Client: The target is ribose-5-phosphate isomerase A from Neobacillus: MIVGLGTGSTVLFTITKLGKLVQQGLSIKGIPTSKQTEKLATEVGIPLVSFKEIDQIDVAIDGADEEKIN

The starting minibinder is: SMRLRRKVRRLIRLIRRYIRENPNDVRAVRRLRRTIRKFQRLLRNGDVTMQRIKNLVVSVIAIAASDESFLDELMNIVEAP

Predicted structure:
């Protein structure tokens, strides 16, 4: 699962919650949209990828990309 | 596992409460109702795992990202024994 990590005001506590899930075995990779979210995601242990490595984001948090839900 | 199925039912109840308390956020409500159906399908298909629960919880986090107290309750259910 590829998760877009936005830069809005709510991003701090959402990335922290995701980090706890990853530490408990959640299999996700994050795409940071800023250096701040990259640093925070790294600190909480979320594996990161770049846009060059993937075709789409499965879930977007705080404006990173619009989630495609049908 | 009865423990994991109980956890899914608790998650569904929490999400339904959020919908009742936030009825005017039409897009969030639509997305959360769809997520509830995915949790219900998980119960029907009989293979409830923590990995599958956590994958659906990521969607809930993304939809309700601005409500820290709701996310805390969500995580408490996920992390409960």
């Amino acid at each position: 699962m590829i998760v877009g990590l936005g830069t809005g005001s709510t991003v701090l506590f959402t990335i922290t919650k995701l980090g706890k899930l990853v530490q408990q075995g959640l299999s996700i990779k994050g795409i940071p949209t800023s250096k701040q979210t990259e640093k925070l995601a790294t600190e909480v242990g979320i594996p990161l990828v770049s846009f060059k490595e993937i075709d789409q984001i499965d879930v977007a948090i705080d404006g990173a990309d619009e989630e495609k839900i049908n | 596992s009865m423990r994991l199925r109980r956890k899914v039912r608790r998650l569904i109840r929490l999400i339904r409460r959020y919908i009742r308390e936030n009825p005017n956020d039409v897009r969030a409500v639509r997305r959360l109702r769809r997520t509830i159906r995915k949790f219900q399908r998980l119960l029907r298909n009989g293979d409830v795992t923590m990995q599958r629960i956590k994958n659906l919880v990521v969607s809930v986090i993304a939809i309700a990202a601005s409500d820290e107290s709701f996310l805390d309750e969500l995580m408490n259910i996920v992390e409960a024994p």

Consultant: Every structure and binding effect discussed here is computed rather than measured.

Client: What does V58L+S59F+A65M do? Binder V58 rests against target M1, L18, L26 and V59, while binder S59 and A65 only graze the surface.

Consultant: It is predicted to be damaging, and no reliable complex emerges. The larger side chains may crowd the interface.

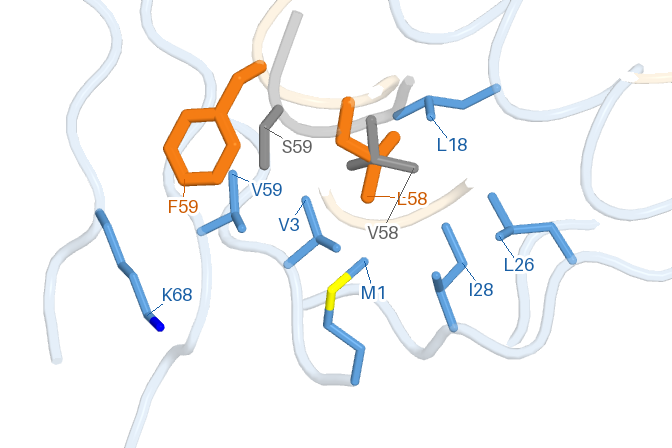
V58L+S59F near target M1, L18, L26 and V59, with old side chains gray, new ones orange and target residues blue. These views use one predicted model apiece and draw its polar contacts as dashes; the text follows the consensus of the predictions, so the two can differ.

Client: And V78F, where the valine just brushes target L21?

Consultant: Predicted binding is reduced. This mutant cannot be placed with confidence, perhaps because the ring lacks room.

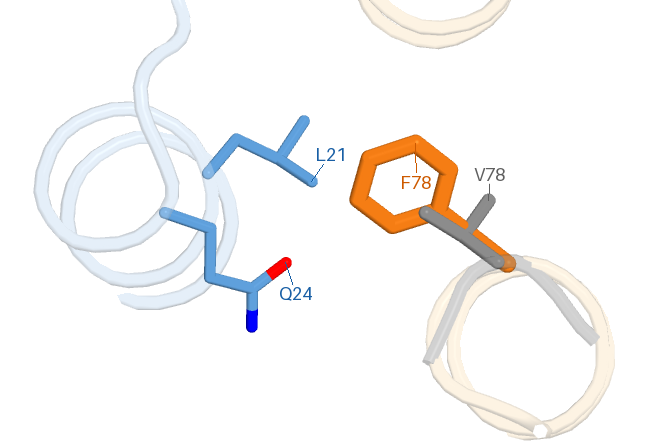
V78F, laid onto the earlier pose, near target L21 and Q24.

Client: What about N55E? The asparagine lies against target M1.

Consultant: It outperforms the start in silico and becomes the template for further substitutions. Glutamate keeps that contact, and binder L71 gains one with target K17, but the local contacts don't explain the benefit.

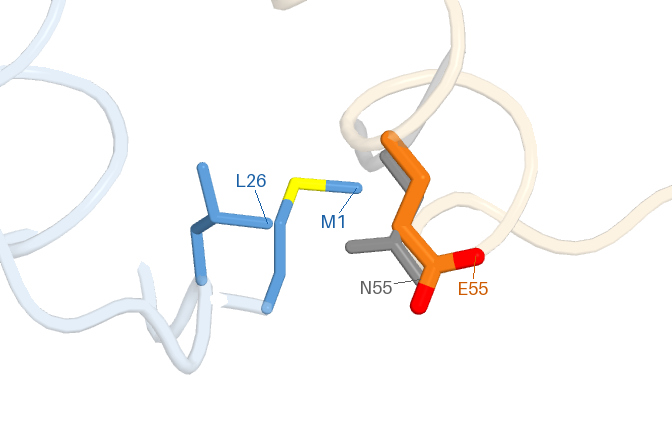
N55E near target M1 and L26.

Client: S59Y+S66K? The first serine skims target V59, the second target T10 and F13.

Consultant: Predicted binding is improved, and both join the template. Tyrosine settles against target M1 and V59, and lysine against target T10, though binder V58 loses target V59. Longer side chains probably reach surface that serine cannot.

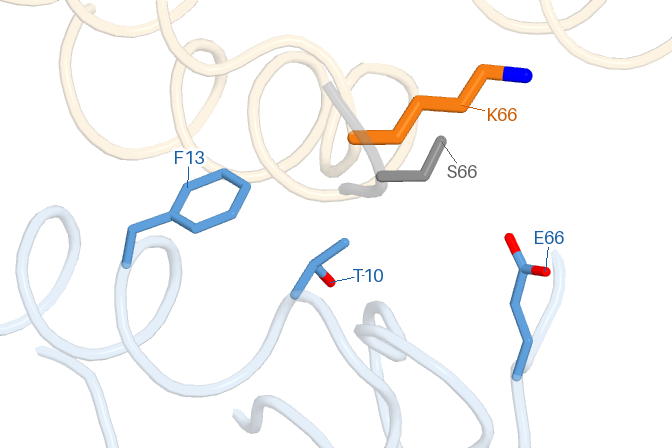
S66K near target T10, F13 and E66.

Client: How does R27K+E79Q fare? Binder R27 has no stable partner here, while E79 forms a salt bridge with target K20 and a hydrogen bond with target Q24.

Consultant: It is less likely to bind, by the model. The lysine finds no partner, and glutamine only grazes those two residues. Losing the charge pair is the likely cost.

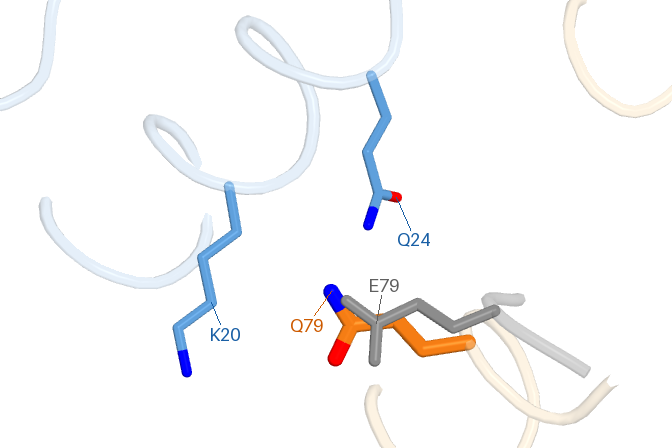
E79Q near target K20 and Q24.

Client: E55Q+L71Y? The glutamate lightly touches target M1 and L26, and the leucine leans on target F13 and K17.

Consultant: This mutant underperforms in silico. Glutamine contacts target M1, while tyrosine keeps only target K17. That lysine trades binder D72 and M75 for A65 and E68, suggesting that the bulky ring disturbs its surroundings.

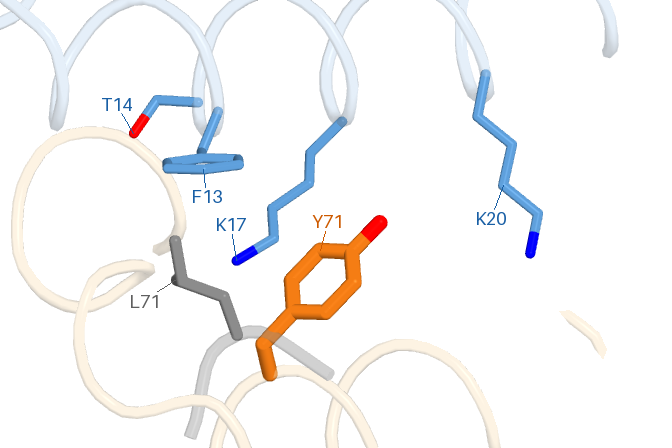
L71Y near target F13, T14 and K17.

Client: What of Q51L+E79D? The glutamine skims target G25, L26 and S27, and the glutamate holds target K20 and Q24.

Consultant: The pair is predicted to be damaging. Leucine meets target L26 and aspartate keeps both polar links, but binder K54 loses target L26 and binder A62 loses target I61. Either substitution might nudge the binder out of position.

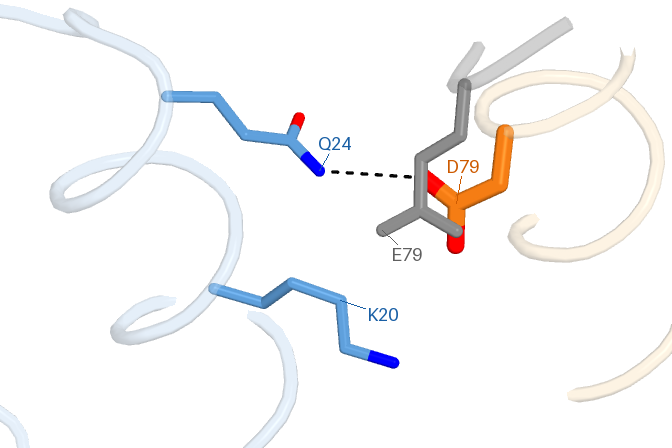
E79D near target K20 and Q24.

Client: And R27E+V58I+A62W? The arginine is unpaired, the valine sits on target M1 and L18, and the alanine on target I61.

Consultant: Predicted binding is sharply reduced, with no credible docked arrangement. Tryptophan may overfill a space suited to alanine, though the three effects cannot be separated.

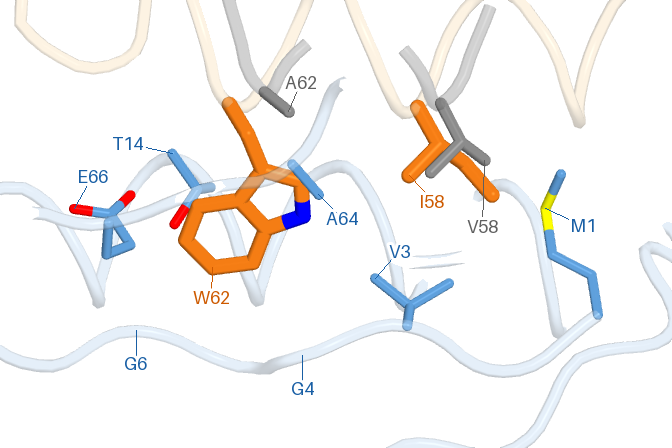
V58I+A62W near target M1, V3 and T14.

Client: V58A+Y59S? Both old residues touch target M1, with valine also on target L18 and tyrosine on target V59.

Consultant: By the model, this mutant is far less likely to bind, and its placement is uncertain. Shrinking both neighbours probably removes too much hydrophobic surface.

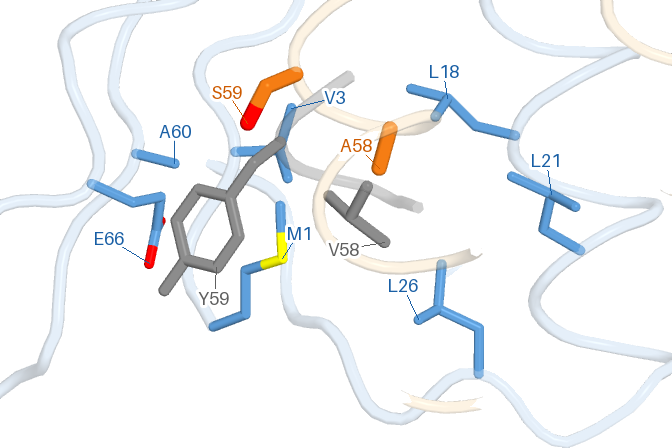
V58A+Y59S near target M1, L18 and L26.

Client: What does D25N+R31K+I61L do? Binder D25 and R31 make no lasting contact, and the isoleucine rests on target T14.

Consultant: It is predicted to be advantageous and becomes the template. Asparagine hydrogen-bonds to the backbone of target D65, lysine forms a salt bridge with its side chain, and leucine lies against target K17 and L18. The backbone of binder A65 gains hydrogen bonds to target T14 and E66. Removing a negative charge near this acidic target loop plausibly helps, as may the repacking.

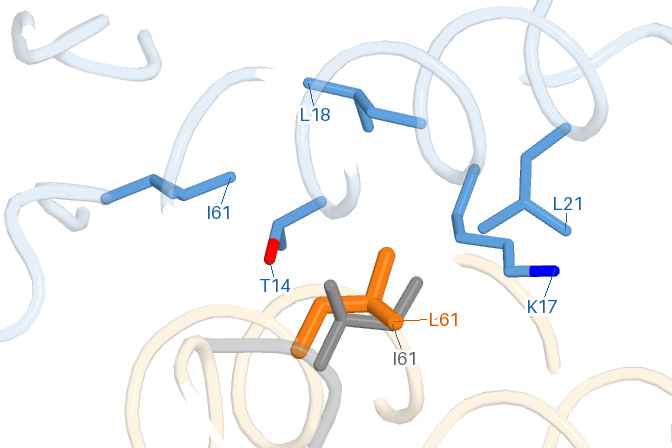
I61L near target T14, K17 and L18.

Client: N25D+Q51W? The asparagine bonds to the backbone of target D65, and the glutamine brushes the target loop around L26.

Consultant: It underperforms badly in silico. Neither new residue holds a contact, binder K54 leaves target L26, and binder A65 and K66 lose their backbone bonds to target E66. The acidic loop may repel aspartate, although tryptophan could also contribute.

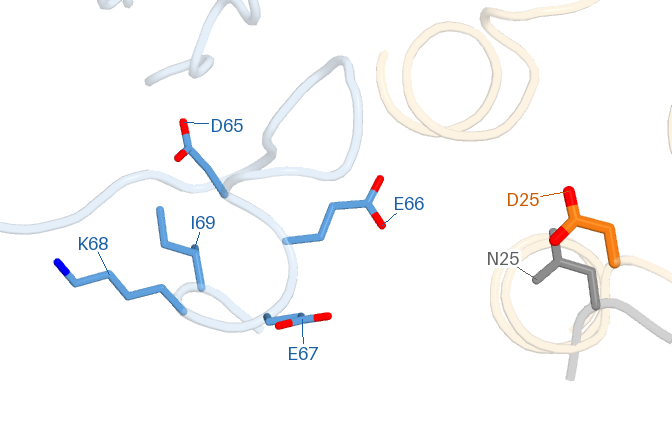
N25D near target D65, E66 and E67.

Client: How about M75I? The methionine lies across target K17 and L21.

Consultant: Predicted binding is reduced. Isoleucine touches the same residues, so the contacts offer no explanation. A flexible, unbranched chain may simply fit better.

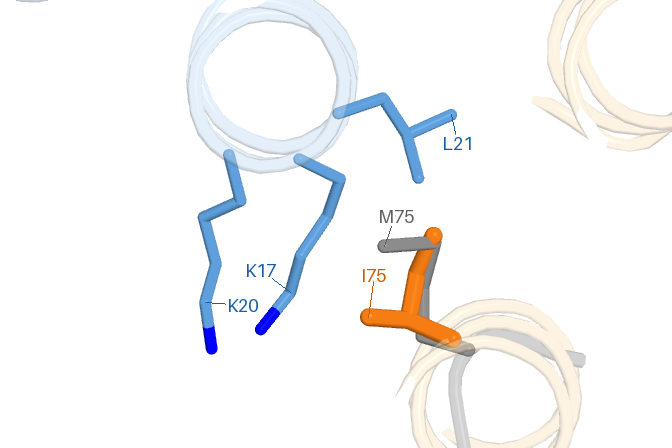
M75I near target K17, K20 and L21.

Client: Y18N+E55I? The tyrosine grazes target E66, and the glutamate rests on target M1.

Consultant: This mutant outperforms the template in silico and replaces it. Asparagine has no stable partner, and binder L71 loses target F13, but isoleucine spans target M1 and L26. A nonpolar side chain probably suits that greasy patch, though its effect is not isolated.

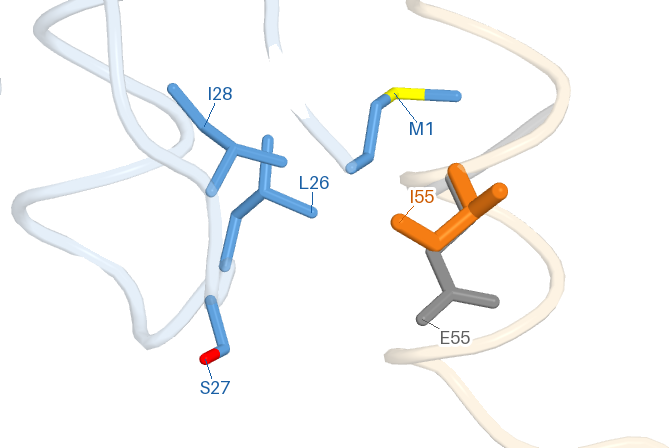
E55I near target M1, L26 and I28.

Client: And Y59W+K66Y? The tyrosine covers target M1 and V59. The lysine runs along target T10, G63 and E66, bonding to that glutamate through its backbone.

Consultant: The model makes binding less likely. Tryptophan keeps only target M1, the new tyrosine keeps only target E66, and binder A65 loses its bond to that glutamate. The bulkier replacements seem to fit less closely.

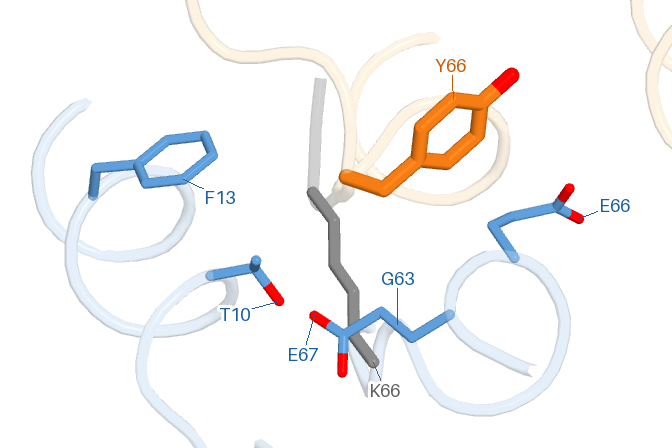
K66Y near target T10, G63 and E66.

Client: A64E+E68M? The alanine just reaches target E66, and the glutamate lies against target F13.

Consultant: It is predicted to be severely damaging. Methionine retains target F13, but the new glutamate goes unpaired. Binder K31 loses its salt bridge to target D65, and binder A65 its bond to target E66. Repulsion from the acidic loop is a plausible cause.

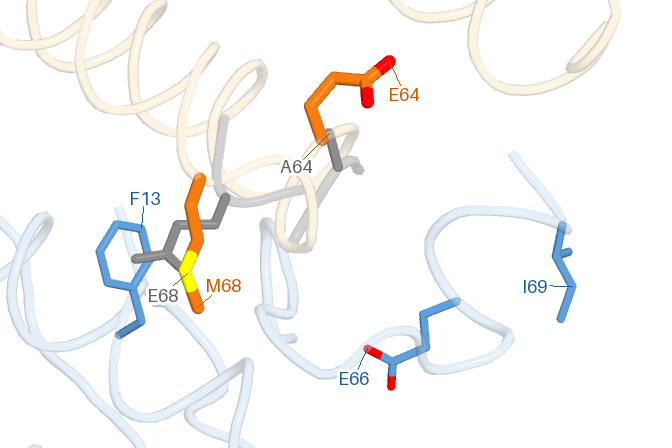
A64E+E68M near target F13 and E66.

Client: What about N22L+K66S+E68L? The asparagine has no steady partner, the lysine touches target T10, G63 and E66, and the glutamate touches target F13.

Consultant: Predicted binding is greatly reduced. Binder L22 stays unengaged, L68 keeps target F13, and serine reaches only target T10. Binder A65 loses its bond to target E66, and binder L71 leaves target K17. Losing lysine's reach and positive charge may loosen the hold on the loop, though the leucines could share the blame.

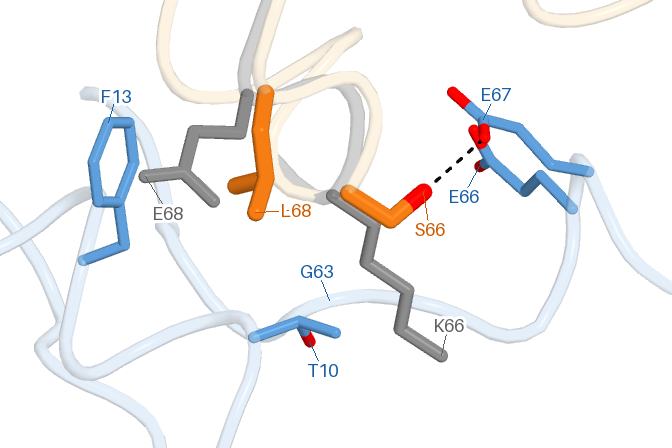
K66S+E68L near target T10, F13, G63 and E66.

Client: Which design comes out best overall?

Consultant: The template carrying Y18N+D25N+R31K+N55I+S59Y+I61L+S66K. It far outperforms the start in silico, with a confidently modelled interface.

Its sequence is: SMRLRRKVRRLIRLIRRNIRENPNNVRAVRKLRRTIRKFQRLLRNGDVTMQRIKILVVYVLAIAAKDESFLDELMNIVEAP

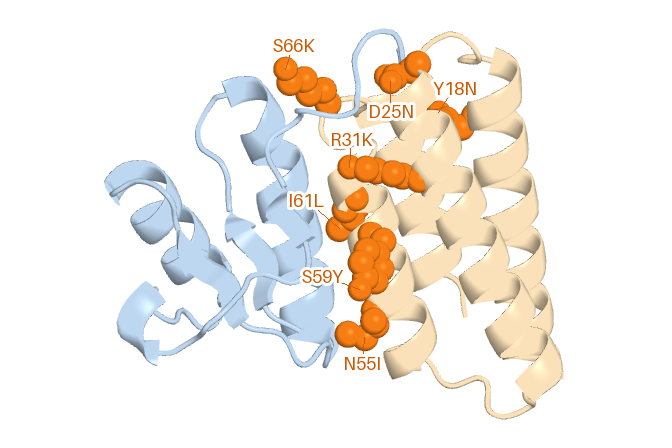
The final complex, with the target pale blue, the binder pale orange and side chains that differ from the start as orange spheres.

Client: What does this target want from a binder?

Consultant: The predictions favor a closely fitted hydrophobic face on the binder's third helix, where I55, V58, Y59, L61 and a small A62 cover target M1, L18, L26, V59 and I61. On the fourth helix, they favor L71 and a flexible M75 against target K17, E68 against target F13, and acidic D72 and E79 paired with target K17 and K20. Facing the target's acidic loop, D65 to E67, they favor a neutral N25, positive K31 and K66, and backbone hydrogen bonds from binder A65 and K66.

Most substitutions come in groups, so individual preferences are tentative. The predictions argue against acids at binder positions 25 and 64, removing the charge at 66 or 79, shrinking 58 and 59 together, and bulky rings at 62, 71 or 78.